# Nanobody substitutions against a Halobacterial output domain-containing protein

Target sequence: MSEIQTYRVHARDDDRSHGHAVDASSFEEAAIAFVEMWRPPVDADNEVSVIVRETESGVELCYRIDLDGGDAMPCQ

Starting nanobody, numbered sequentially: QVQLQESGGGLVQAGGSLRLSCAASGNINSNTVMGWYRQAPGKEREFVAGIFRSITRYADSVKGRFTISRDNAKNTVYLQMNSLKPEDTAVYYCAARTYLSREDYWGQGTQVTVSS

Co-folded model of the target and the binder:
Amino acid sequence: MSEIQTYRVHARDDDRSHGHAVDASSFEEAAIAFVEMWRPPVDADNEVSVIVRETESGVELCYRIDLDGGDAMPCQ
Amino acid sequence: QVQLQESGGGLVQAGGSLRLSCAASGNINSNTVMGWYRQAPGKEREFVAGIFRSITRYADSVKGRFTISRDNAKNTVYLQMNSLKPEDTAVYYCAARTYLSREDYWGQGTQVTVSS
């Protein structure tokens, strides 16, 4: 099997049903790709939190992404 | 300071194929989405396809017919357009966009005309 997995990603402040499928090699890559390609709205601090679910396992992780610095960090 | 140059547009009959190329010059951010947009007369510009590293995204209207790819050694992105329809007629723009650092670069566009 390839290292690519299917993830579903949505902005934490948005409905889960509005998320998008992303085929990526990691949770972090899926989070960054979602933000770069779908450009969800950001908060007053120029940040957005996204929920990444690996479809096969059902595992969910949360990433907070800073548009000024470009790094993804685990949510709180 | 990125410059984008599209090529490969032209006139083609419905059902035909074209391959567009977009050569980029300058420094490309590693988080840059390379992509294609199109604008038909009297319509708003719409997303067609994008590629971020190995991850691709397509507009629903082109899935299964168009394929985006890139050659990182040449800083070039391609759009293979198959099974073309008259509604695909538009000016196609290459874009290099990085949301996280707010960098957007656009080419001048290349005309694609699909006749029935």

All structures and binding changes described here were computed by a model, not measured.

## Trial 1: G50→D

The nanobody's G50, in CDR2, only grazed target M37. Predicted affinity increased with aspartate, and this variant became the current lead. D50 was just as peripheral, so the contacts did not explain the gain.

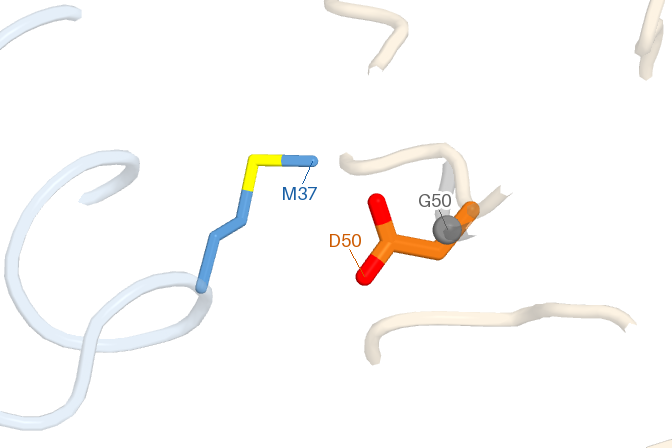
G50→D beside target M37, with old side chains gray, new ones orange and target residues blue in all close-ups. Each close-up shows one of several predicted models, with close polar atoms joined by dashes; the text follows the consensus of the predictions, so the two can differ.

## Trial 2: V33→N

V33, in CDR1, lay against target E36. Asparagine gave a better predicted binder and was carried forward. N33 kept the contact and added a hydrogen bond to E36, suggesting that a neutral amide suited this acidic neighbor better than a hydrocarbon.

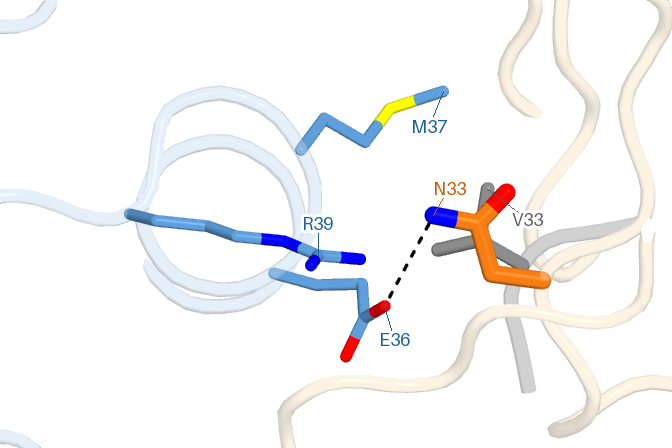
V33→N with target E36, M37 and R39.

## Trial 3: Y99→D/L100→F

In CDR3, Y99 contacted target V35, E36, R39 and L67, while L100 touched E36 and L67; both made backbone hydrogen bonds to E36. The pair was predicted to impair binding and was dropped. Both bonds disappeared, D99 sat near the like-charged E36, and F100 rested on target G69 and G70. Repulsion and lost packing probably contributed.

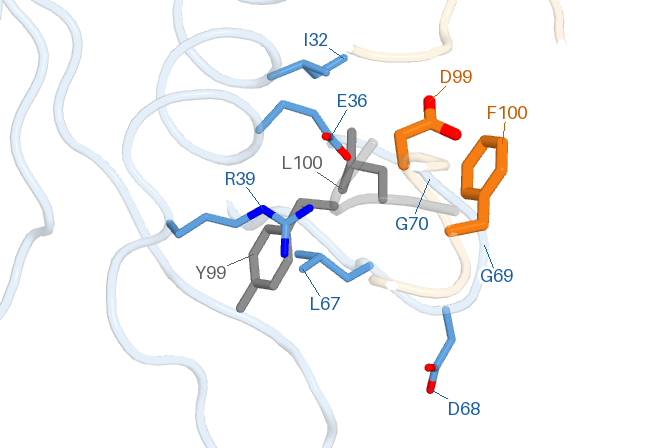
Y99→D/L100→F with target residues including E36, L67, G69 and G70.

## Trial 4: L100→F

This time L100, the neighbor of target E36 and L67, was replaced alone. Predicted affinity was essentially unchanged, and the current lead stayed. F100 reached further, adding target I32, V35, I65 and G70, but lost the backbone bond to E36. The two effects may have canceled.

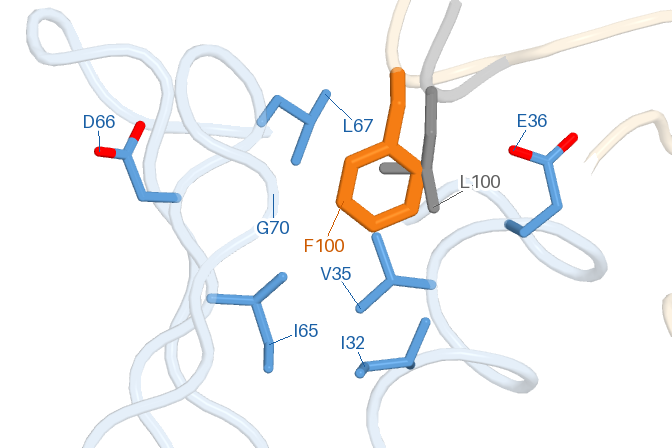
L100→F with target residues including I32, V35, I65 and L67.

## Trial 5: Y99→D

Y99, spanning target V35, E36, R39 and L67, was also replaced alone. Predicted affinity fell sharply. D99 merely brushed E36, and the nanobody's N33 lost its hydrogen bond. A short acid was probably a poor substitute for a ring covering partly hydrophobic surface beside a glutamate.

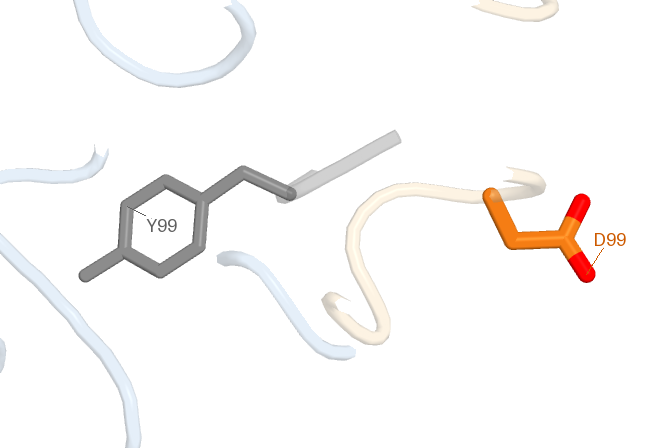
Y99→D, with the old binder overlaid on the new pose and no target residue near enough to draw.

## Trial 6: I55→Y/R57→K

In CDR2, I55 nestled among target V22, A24, E29, A33 and M37. R57 lay across target M37 and W38 and hydrogen-bonded to the M37 backbone. The variant was a much poorer predicted binder and could not be placed reliably on the target. Tyrosine may have been too bulky, or lysine unable to replace the flat guanidinium group; the trial did not separate these.

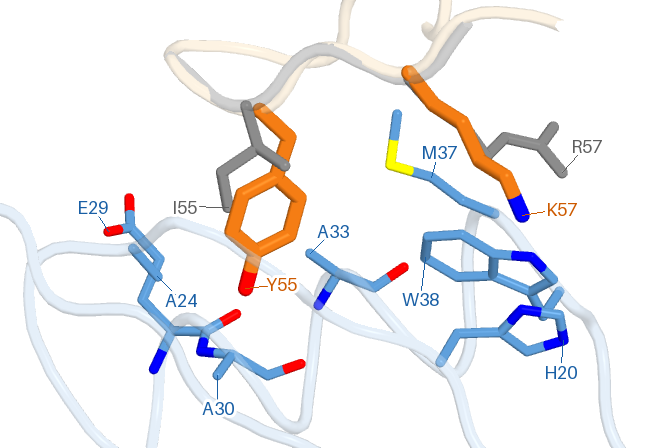
I55→Y/R57→K overlaid on the earlier design's pose, with target residues including A24, A33, M37 and W38.

## Trial 7: N33→D

N33 touched and hydrogen-bonded to target E36. Aspartate was predicted to impair binding severely, leaving the binding mode uncertain. Though similar in shape, it lacks the amide's hydrogen-bond donor and would presumably repel E36.

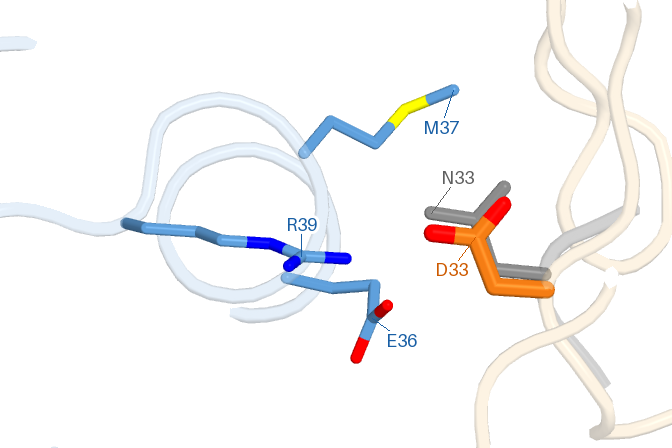
N33→D overlaid on the earlier design's pose, with target E36, M37 and R39.

## Trial 8: T98→S/L100→F

T98, in CDR3, had only marginal contact with target E36, while L100 sat against E36 and L67. Predicted affinity increased, making this the current lead. F100 again spread over the hydrophobic patch, and S98 remained peripheral. The nanobody's D104 gained a salt bridge to target R39, and Y99 a hydrogen bond to the target P40 backbone. Since F100 alone had been neutral, the smaller serine may have helped the loop settle around it.

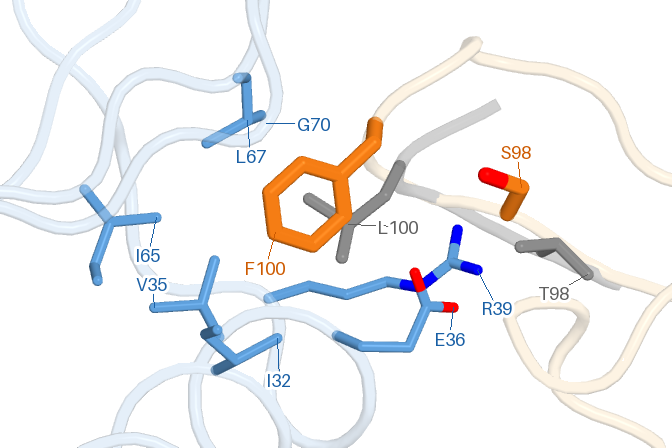
T98→S/L100→F with target residues including I32, V35, E36, R39 and L67.

## Trial 9: R97→N/Y99→V

R97, in CDR3, lay against target R39 despite their shared charge. Y99 now also reached target V42 and the P40 backbone. The result was a far poorer predicted binder. N97 hydrogen-bonded to R39, and V99 kept most of tyrosine's contacts but not V42 or P40. The nanobody's D104 salt bridge and its R102 hydrogen bond to target N46 also went. These losses may have outweighed any relief of repulsion, though neither substitution was isolated.

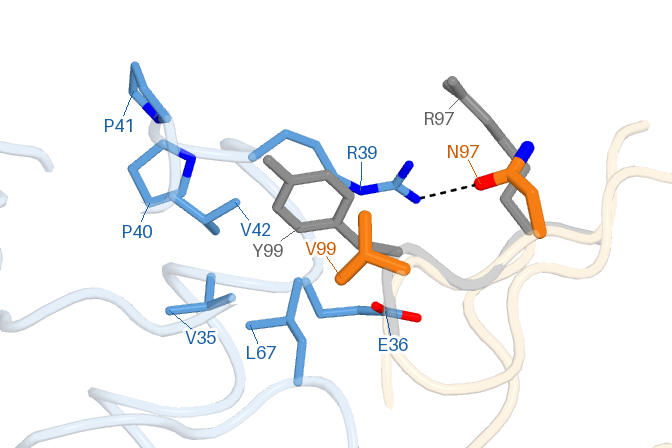
R97→N/Y99→V with target residues including E36, R39, P40 and V42.

## Trial 10: Y99→K

Y99 bridged the target surface from V35 and E36 to V42 and L67. With lysine, predicted affinity decreased steeply. K99 only skimmed target E36 and G70 and formed no salt bridge. The position therefore seemed to need the ring's packing more than a complementary charge.

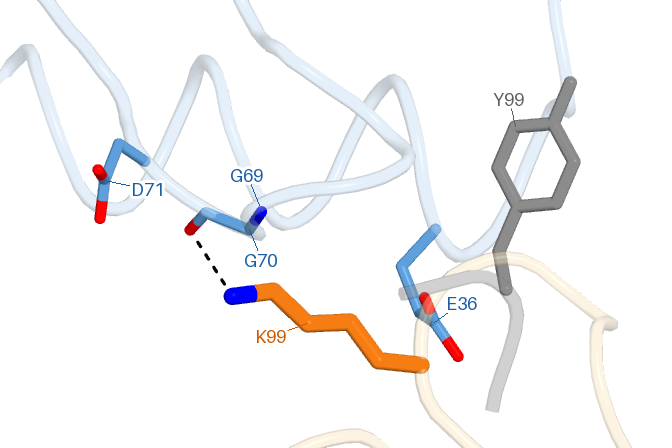
Y99→K with target E36, G69, G70 and D71, the old binder overlaid on the new pose.

## Trial 11: D50→N/R53→N

Both CDR2 residues were at the interface's edge, D50 near target M37 and R53 near target E29 and I32. The substitutions were predicted to impair binding greatly. N50 packed against M37 and N53 hydrogen-bonded to E29, but the nanobody's F52, R57 and R97 lost packing on target I32, M37 and R39, respectively. The new contacts may have come at their neighbors' expense.

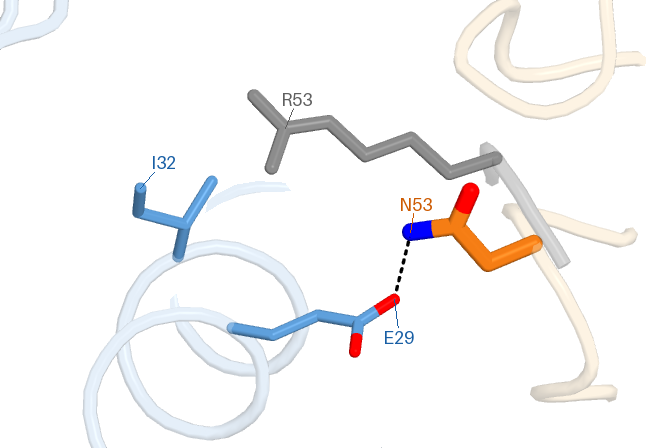
R53→N with target E29 and I32.

## Trial 12: N33→G/R97→H

In the current lead, N33 touched target E36 without its earlier hydrogen bond, and R97 leaned on target R39. Predicted affinity dropped substantially. Neither G33 nor H97 made more than glancing contact, so lost packing at either site could have been responsible.

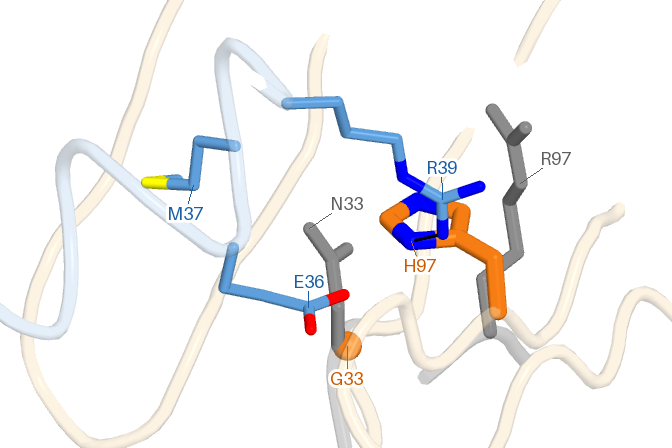
N33→G/R97→H with target E36, M37 and R39.

## Trial 13: Y99→D

Aspartate again replaced Y99, which covered target V35, E36, R39, V42 and L67, this time between the nanobody's S98 and F100. Once more it made a much poorer predicted binder. D99 had no consistent contact, and F100 lost target V35 and I65, suggesting that tyrosine also helped position its neighbor.

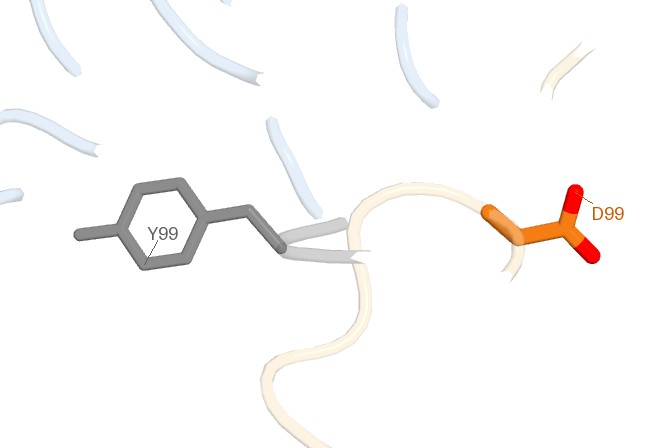
Y99→D in the S98/F100 background, with the old binder overlaid on the new pose and no target residue in drawing range.

## Trial 14: N33→R

N33 rested against target E36. Arginine caused a large decrease in predicted affinity, even though it formed a salt bridge with E36 and reached target M37. The nanobody's R57 lost its M37 backbone bond and W38 contact, and I55 lost target A33. The long side chain probably disturbed the seating of CDR2.

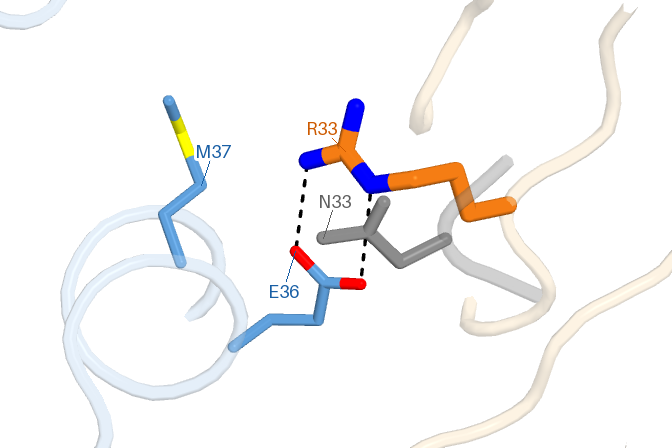
N33→R with target E36 and M37.

## Trial 15: I51→L

I51, in CDR2, made little contact beyond grazing target M37. Leucine left predicted binding about the same and was not adopted. L51 was equally marginal, as might be expected of a conservative exchange away from the main contacts.

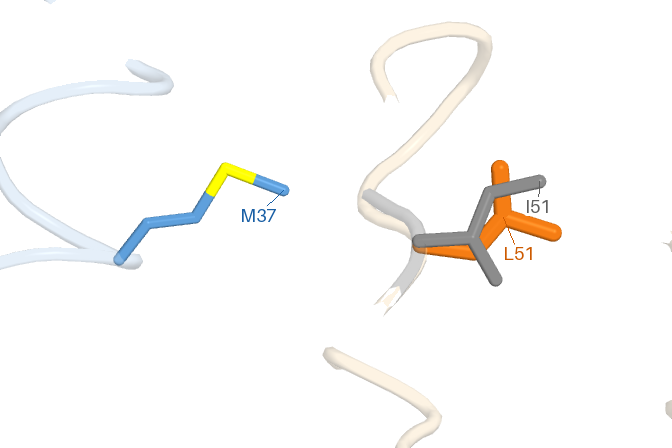
I51→L beside target M37.

## Trial 16: R57→G

R57 covered target M37 and W38 and hydrogen-bonded to the M37 backbone. Glycine was predicted to impair binding heavily, and no dependable pose emerged. Removing this side chain likely removed an anchor for CDR2.

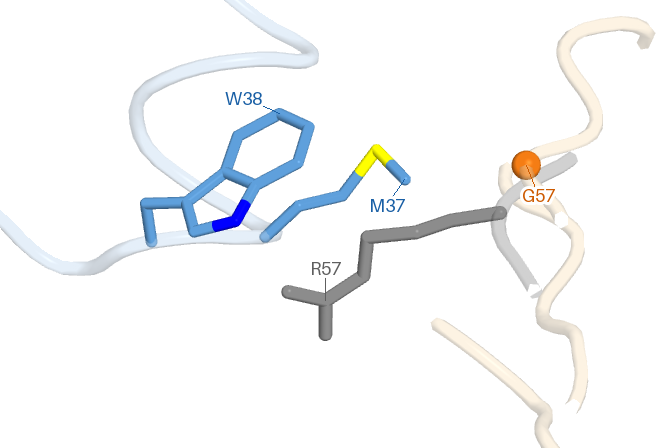
R57→G overlaid on the earlier design's pose, with target M37 and W38.

## Trial 17: F100→L

F100 contacted target I32, V35, E36, I65, L67 and G70. Restoring leucine decreased predicted affinity sharply. L100 regained the backbone bond to E36 but touched only E36 and L67, while the nanobody's N33 and I55 lost contacts too. Serine at 98 was thus insufficient alone, and the gain in trial 8 apparently depended on both substitutions.

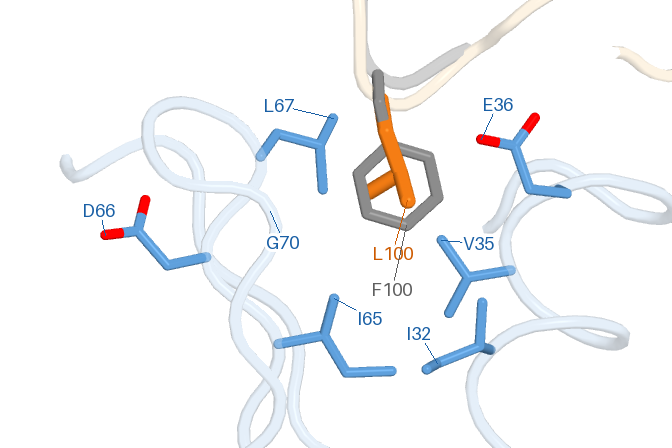
F100→L with target residues including I32, V35, I65 and L67.

## The resulting design

The best design, from trial 8, carried V33→N/G50→D/T98→S/L100→F. It was a far better predicted binder than the starting nanobody, with a confidently modelled interface.

Final sequence: QVQLQESGGGLVQAGGSLRLSCAASGNINSNTNMGWYRQAPGKEREFVADIFRSITRYADSVKGRFTISRDNAKNTVYLQMNSLKPEDTAVYYCAARSYFSREDYWGQGTQVTVSS

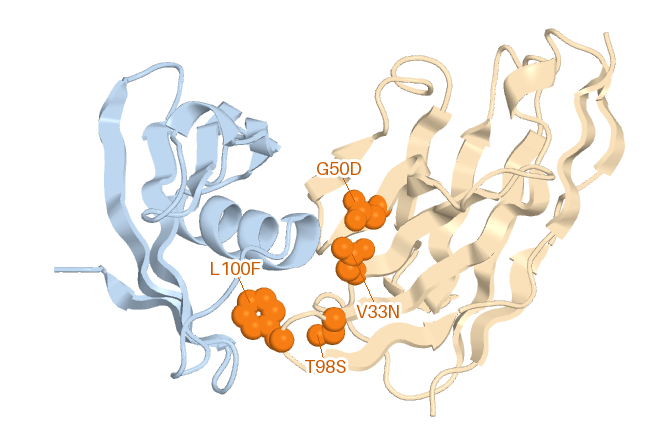
The final complex, with the target pale blue, the nanobody pale orange and the substituted side chains as orange spheres.

## What the predictions favor

The predictions favored gripping the target's helix around E36 and M37 with both CDR2 and CDR3. In CDR3, they favored tyrosine at 99, reaching from target V35 to V42, and phenylalanine at 100 on the I32, V35, I65 and L67 patch, paired with serine at 98. In CDR2, arginine at 57 appeared essential against target M37 and W38. The hydrophobic F52 and I55 supplied further packing, although neither was varied alone.

Position 33 did best with a compact, neutral amide beside target E36. Aspartate at 50 helped for unclear reasons, and position 51 tolerated leucine. The nanobody's R53 and R97 were changed only in unfavorable pairs, so the predictions gave no reason to replace them.

The changes to avoid were a charge of either sign at 33 or 99, loss of the side chain at 57, and leucine at 100 beside S98. A new salt bridge or hydrogen bond did not improve predicted binding when the surrounding packing was lost.